The target is the dATP/dGTP diphosphohydrolase MazZ domain-containing protein from Gammaproteobacteria.

Target sequence: MMREDTYPGLEADDFGGMTPIGNTIRDAWAFGLLPEGETCGGWTLRALQRVHEQVVAVWEDCEYDTARLPAEWRAAHERIHMAAIARALELGWKPEERELPPVPKPGGRD

Starting nanobody (numbered sequentially, like the target): EVQLVESGGGLVQAGGSLRLSCAASGFTDEILVEYWYRQAPGKEREWVAAINMKDGTRYADSVKGRFTISRDNSKNTVYLQMNSLKPEDTAVYYCNVFALRGGSDPEDYWGQGTQVTVSS

All structures and effects below were computed, and none was measured experimentally.

## Mutant 1: S104Q

S104Q in CDR3 was predicted to bind worse than the starting design. The serine had hydrogen-bonded to the target's D27 and W59 and, through its backbone, to N23. Glutamine may be too long for this polar site, but the mutant could not be placed reliably, leaving its contacts unknown.

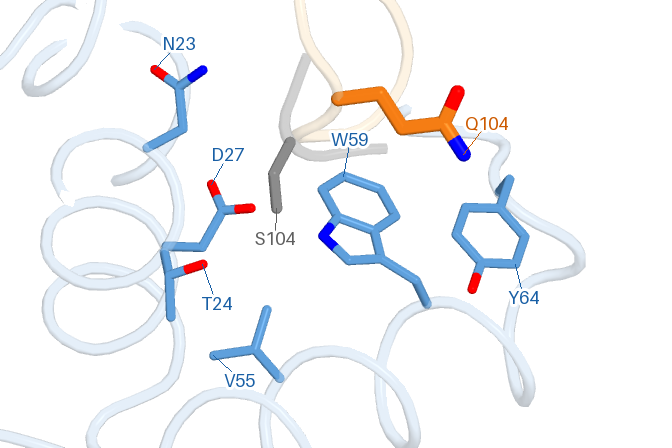
S104Q near target N23, D27 and W59, with the old side chain gray, the new one orange and target residues blue. Here and below, any dashes link polar atoms that lie close in one sampled model; a bond that most other predictions lack is treated as absent in the text.

## Mutant 2: L32N

L32N in CDR1 was predicted to destabilize the complex severely. The leucine had rested against I85 on a target helix, a hydrophobic contact that a polar amide would probably replace poorly. No dependable pose emerged, and the starting design remained the incumbent.

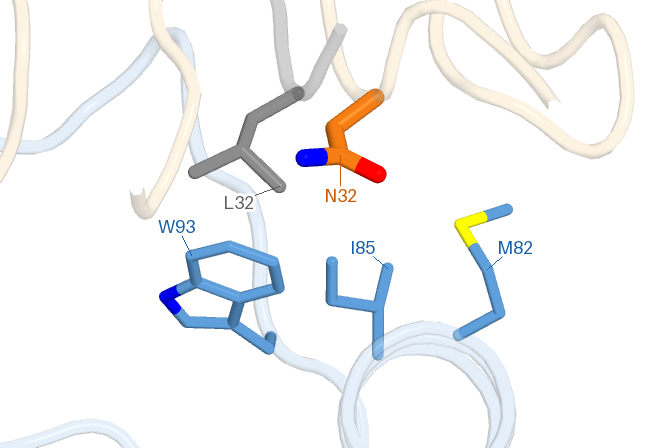
L32N beside target M82, I85 and W93.

## Mutant 3: F98W

With F98W in CDR3, predicted binding improved, making this the incumbent. Phenylalanine had lain against only the target's R98, whereas tryptophan also reached W93 and P95, suggesting that the larger ring covers this loop more fully. Binder W47 gained contact with target L100, and contact with target E96 passed from binder Y35 to N52.

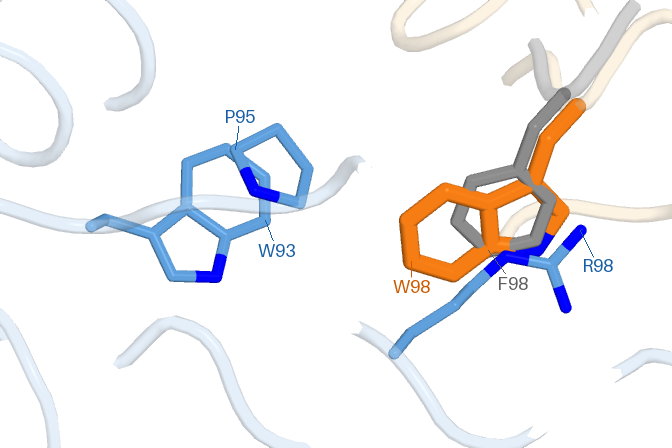
F98W with target W93, P95 and R98.

## Mutant 4: A50G+R58S+G102N

A50G+R58S in CDR2, with G102N in CDR3, was predicted to bind far worse and was dropped. The pose shifted. Binder R58 had met target E96 and formed a salt bridge with E97, while serine only grazed P104 and K105. Position 50 lost its faint touch on E96, N102 lay near a different patch, and binder Y35 lost target R98. The missing salt bridge may have mattered, but the swaps were not separated.

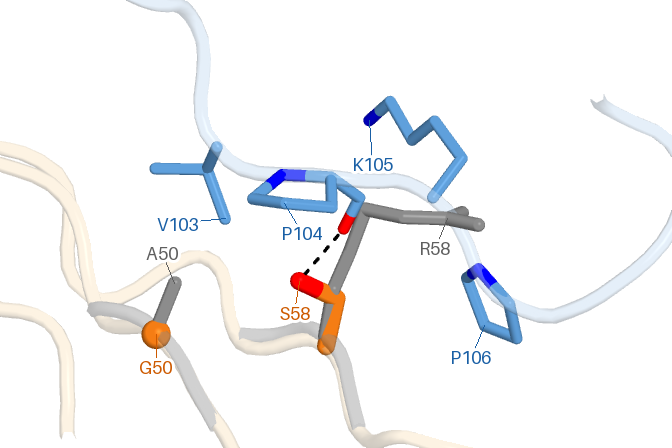
R58S and A50G near target V103, P104, K105 and P106, with the old binder laid onto the new pose.

## Mutant 5: E30I

E30I in CDR1 was predicted to be beneficial and joined the incumbent. Glutamate had hydrogen-bonded to target H77 and touched M82. Isoleucine gave up the bond but nestled against both H81 and M82, so nonpolar contact seems more valuable on this helix face.

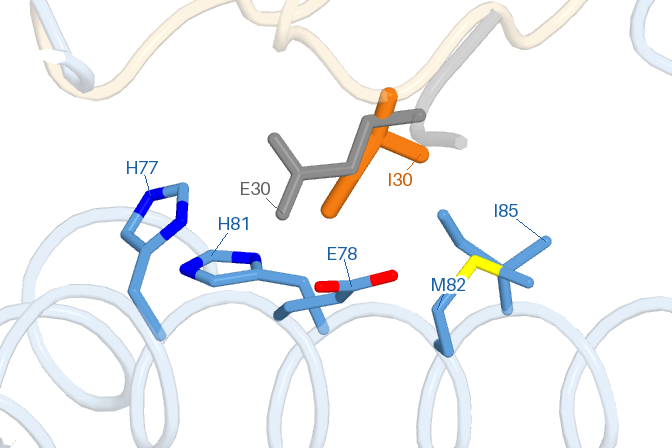
E30I along target H77, H81, M82 and I85.

## Mutant 6: T28S

Predicted binding was essentially unchanged by T28S in CDR1, and the incumbent stood. Threonine had brushed target T66 and A67, and serine brushed only A67. At the rim of the interface, the methyl group apparently contributed little.

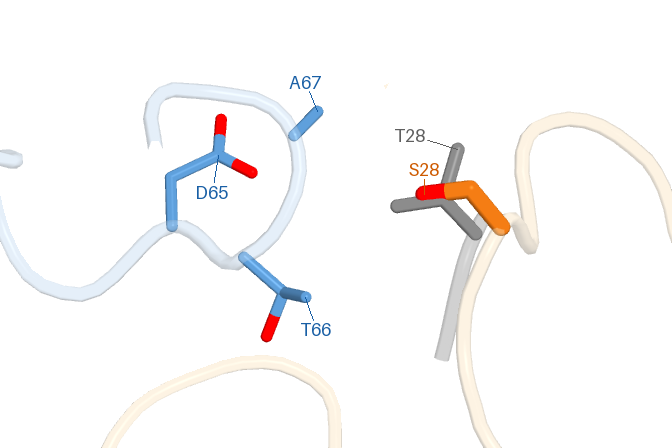
T28S near target D65, T66 and A67.

## Mutant 7: D105S

D105S in CDR3 was predicted to be deleterious and was not kept. Aspartate had leaned on target P20 and hydrogen-bonded to N23, whereas serine held no lasting contact, perhaps because it is too short. Binder L32 also lost target W93.

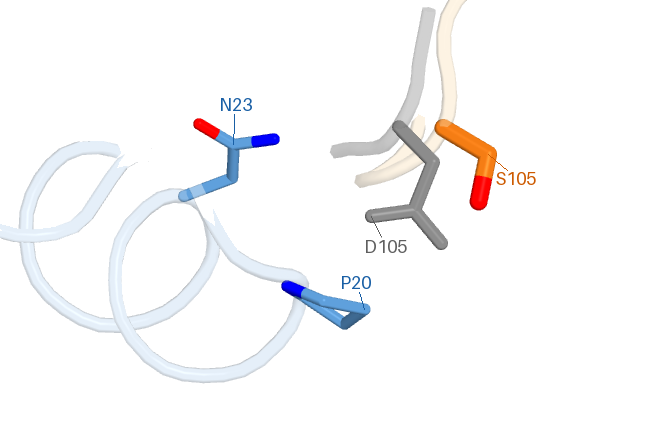
D105S beside target P20 and N23.

## Mutant 8: S104Y

S104Y reduced predicted binding and was set aside. Tyrosine kept the backbone hydrogen bond to target N23 and reached P20 and H52, but lost serine's bond to D27. Binder R101 also lost its links to target D65 and T66, suggesting that the bulky ring disturbed the rest of CDR3.

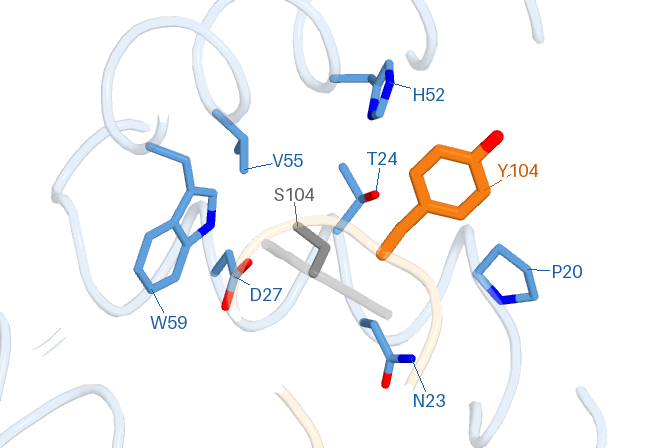
S104Y among target P20, N23, D27 and H52.

## Mutant 9: I30R+I31T+W98F

I30R+I31T+W98F was predicted to destabilize the complex greatly, so the incumbent stayed. R30 touched target H77 in place of H81 and M82, and F98 retained target R98 but lost W93 and P95. Position 31 had no stable contact in either form. Losing both hydrophobic patches plausibly explains the result, though each swap's share is unknown.

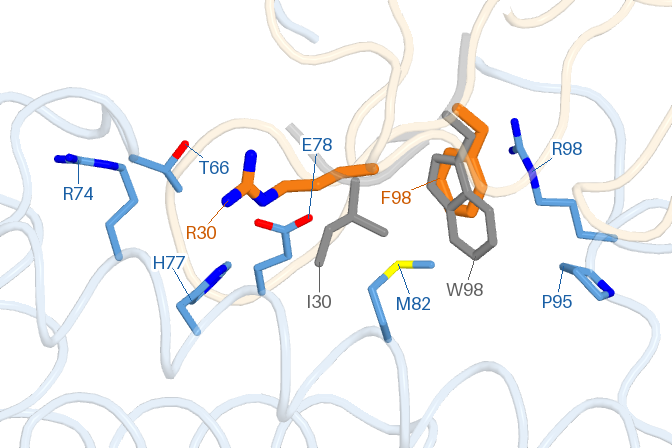
I30R and W98F with target H77, M82, P95 and R98.

## Mutant 10: G103S

G103S in CDR3 was predicted to bind worse and was discarded. Glycine had skimmed target D27, W59 and Y64, while serine made no consistent contact. Its neighbors gained contacts, but binder R101 lost its salt bridge to target D65 and a backbone bond to T66, and binder I30 lost M82. The loop may need glycine's flexibility here.

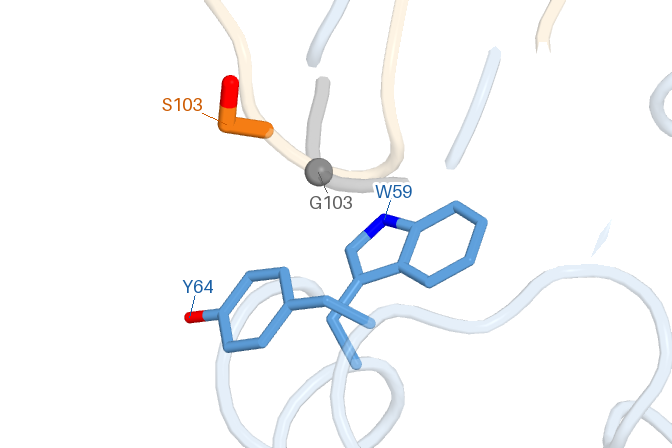
G103S near target W59 and Y64.

## Mutant 11: L100Y

L100Y in the binder's CDR3 was predicted to be neutral, and leucine was retained. Tyrosine preserved the contact with target H81 and added packing and a hydrogen bond to N23. The contacts do not explain why these additions brought no gain.

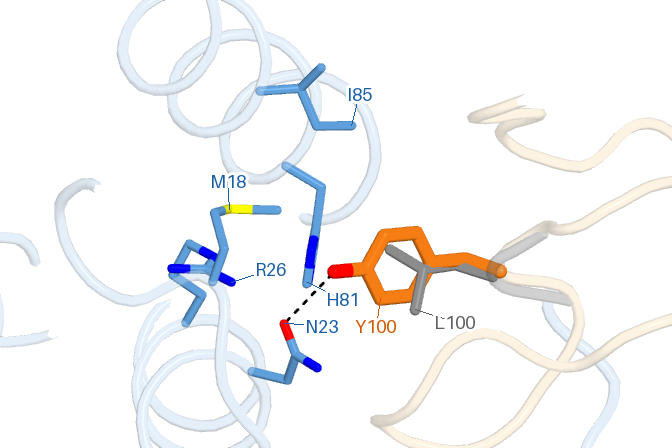
Binder L100Y with target N23, H81 and I85.

## Mutant 12: I31T+M53L+K54R

I31T+M53L+K54R was predicted to stabilize the complex and became the incumbent. In CDR2, L53 kept methionine's contact with target I85 but not M82, and R54 lay against L89 as lysine had. Position 31 still had no regular partner, and binder Y37, W98 and W110 each lost a contact. These changes do not account for the gain, and no single swap can be credited.

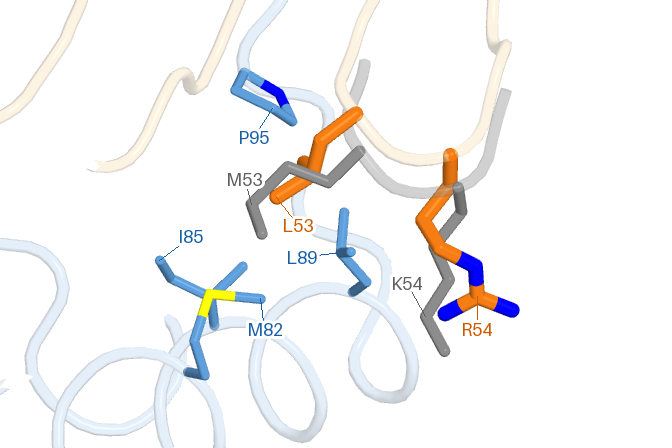
M53L and K54R near target M82, I85 and L89.

## Mutant 13: R101E

R101E in CDR3 was predicted to bind better and was carried forward. Arginine had made backbone hydrogen bonds with target T66, whereas glutamate only grazed Y64 and T66. Binder D29 and the G102 backbone now bonded to T66 instead, and binder S104 pressed against D27 while losing its backbone bond to N23. The benefit probably came indirectly, from the loops resettling.

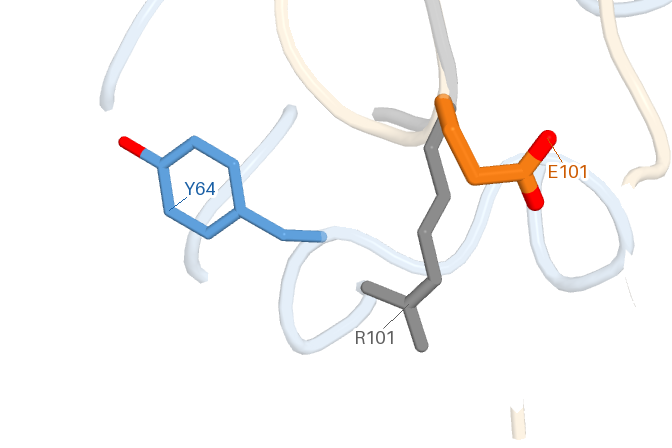
R101E beside target Y64.

## Mutant 14: D29L+R54K+W98F

Predicted binding was sharply reduced by D29L+R54K+W98F, which was rejected. L29 could not make aspartate's hydrogen bonds to target T66 and H77, and F98 lost target W93, although K54 kept L89 and added A86. Binder G102 lost its bond to T66, while E101 gained one but sat near the like-charged target D65. Any of these losses, or the repulsion, could have contributed.

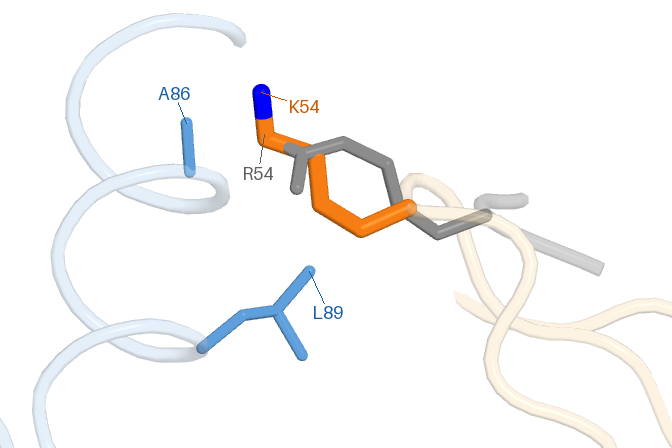
R54K beside target A86 and L89.

## Mutant 15: S104Y

S104Y, now on the newer incumbent, was predicted to be deleterious and was not adopted. Tyrosine settled against target H52, V55, V56 and W59 but forfeited serine's hydrogen bonds to D27 and W59. As with the earlier swaps here, a small hydroxyl side chain seemed to suit the site better than a larger one.

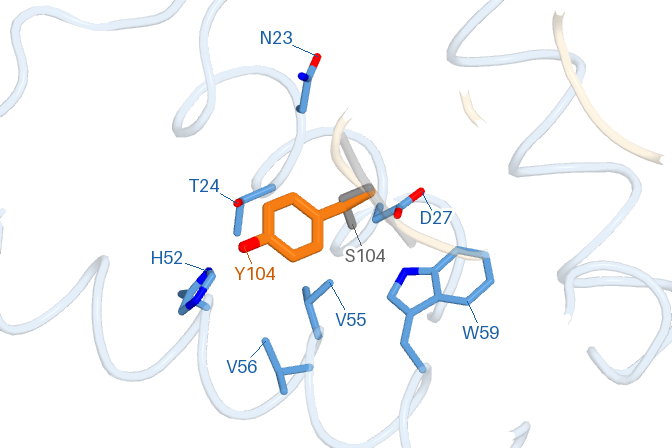
S104Y among target D27, H52, V55, V56 and W59.

## Mutant 16: G102D

G102D was predicted to destabilize the complex, leaving the incumbent in place. Glycine's backbone had hydrogen-bonded to target T66, while aspartate merely brushed Y64. Binder E101 took over a bond to T66, but S104 lost its packing against target D27. A side chain here may hinder the loop's close approach.

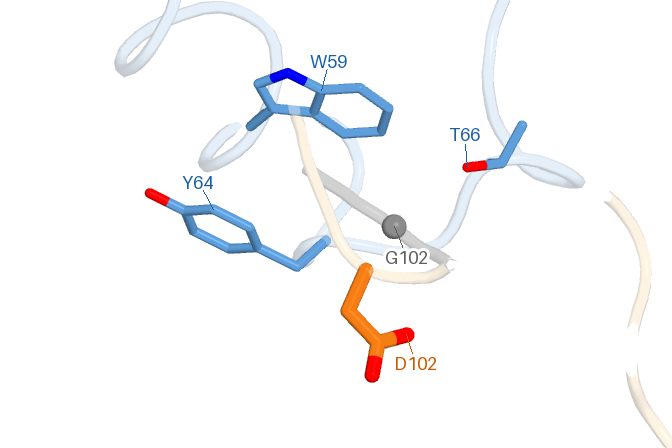
G102D near target W59, Y64 and T66.

## Mutant 17: Y35I+R58V+G102A

Y35I+R58V+G102A was predicted to bind much worse and was not kept. In the incumbent, CDR1's Y35 had hydrogen-bonded to target R98 and touched target L100, R58 had bonded to the E96 backbone and lain along E97, and G102 had bonded to T66. Isoleucine and valine cannot make such side-chain bonds, but the mutant's pose was too uncertain to reveal new contacts or apportion the loss.

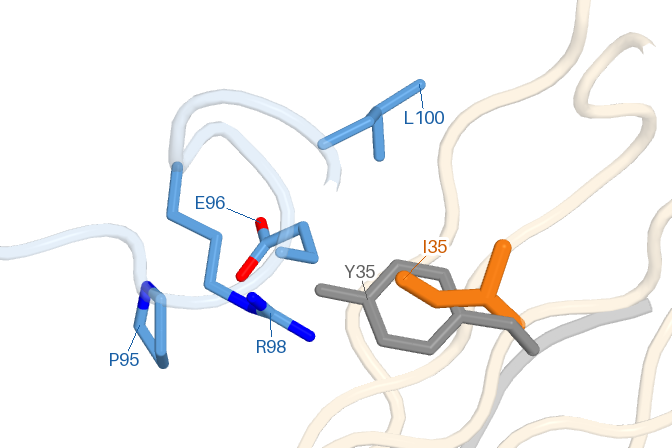
Y35I near target P95, E96, R98 and L100, with the mutant laid onto the earlier design's pose.

## What the predictions favor

The best design was mutant 13, carrying E30I+I31T+M53L+K54R+F98W+R101E. It was predicted to bind far better than the start, with a confidently modelled interface.

Final sequence: EVQLVESGGGLVQAGGSLRLSCAASGFTDITLVEYWYRQAPGKEREWVAAINLRDGTRYADSVKGRFTISRDNSKNTVYLQMNSLKPEDTAVYYCNVWALEGGSDPEDYWGQGTQVTVSS

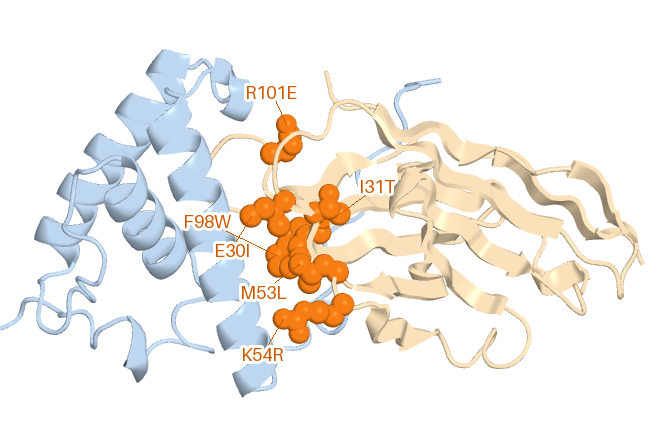
The final complex, with the target pale blue, the binder pale orange and side chains that differ from the start as orange spheres.

Along the target helix bearing H81, M82, I85 and L89, the predictions favor hydrophobic binder residues: I30, L32, L53, and leucine or tyrosine at 100, with R54 lying against L89.

On the target loop from W93 to L100, they favor tryptophan at binder position 98. The binder's Y35, N52 and R58 supply hydrogen bonds there, and its D108 forms a salt bridge with target R98, though none of these four was tested alone.

Around target N23, D27, W59 and T66, they favor compact polar contacts: serine at 104, aspartate at 105, glycines at 102 and 103, and probably aspartate at 29. Glutamate is preferred over arginine at 101.

The predictions argue against polar or charged residues at 30 and 32, shrinking the ring at 98, shortening 105 and adding bulk at 102 to 104, even where a larger side chain touches more of the target.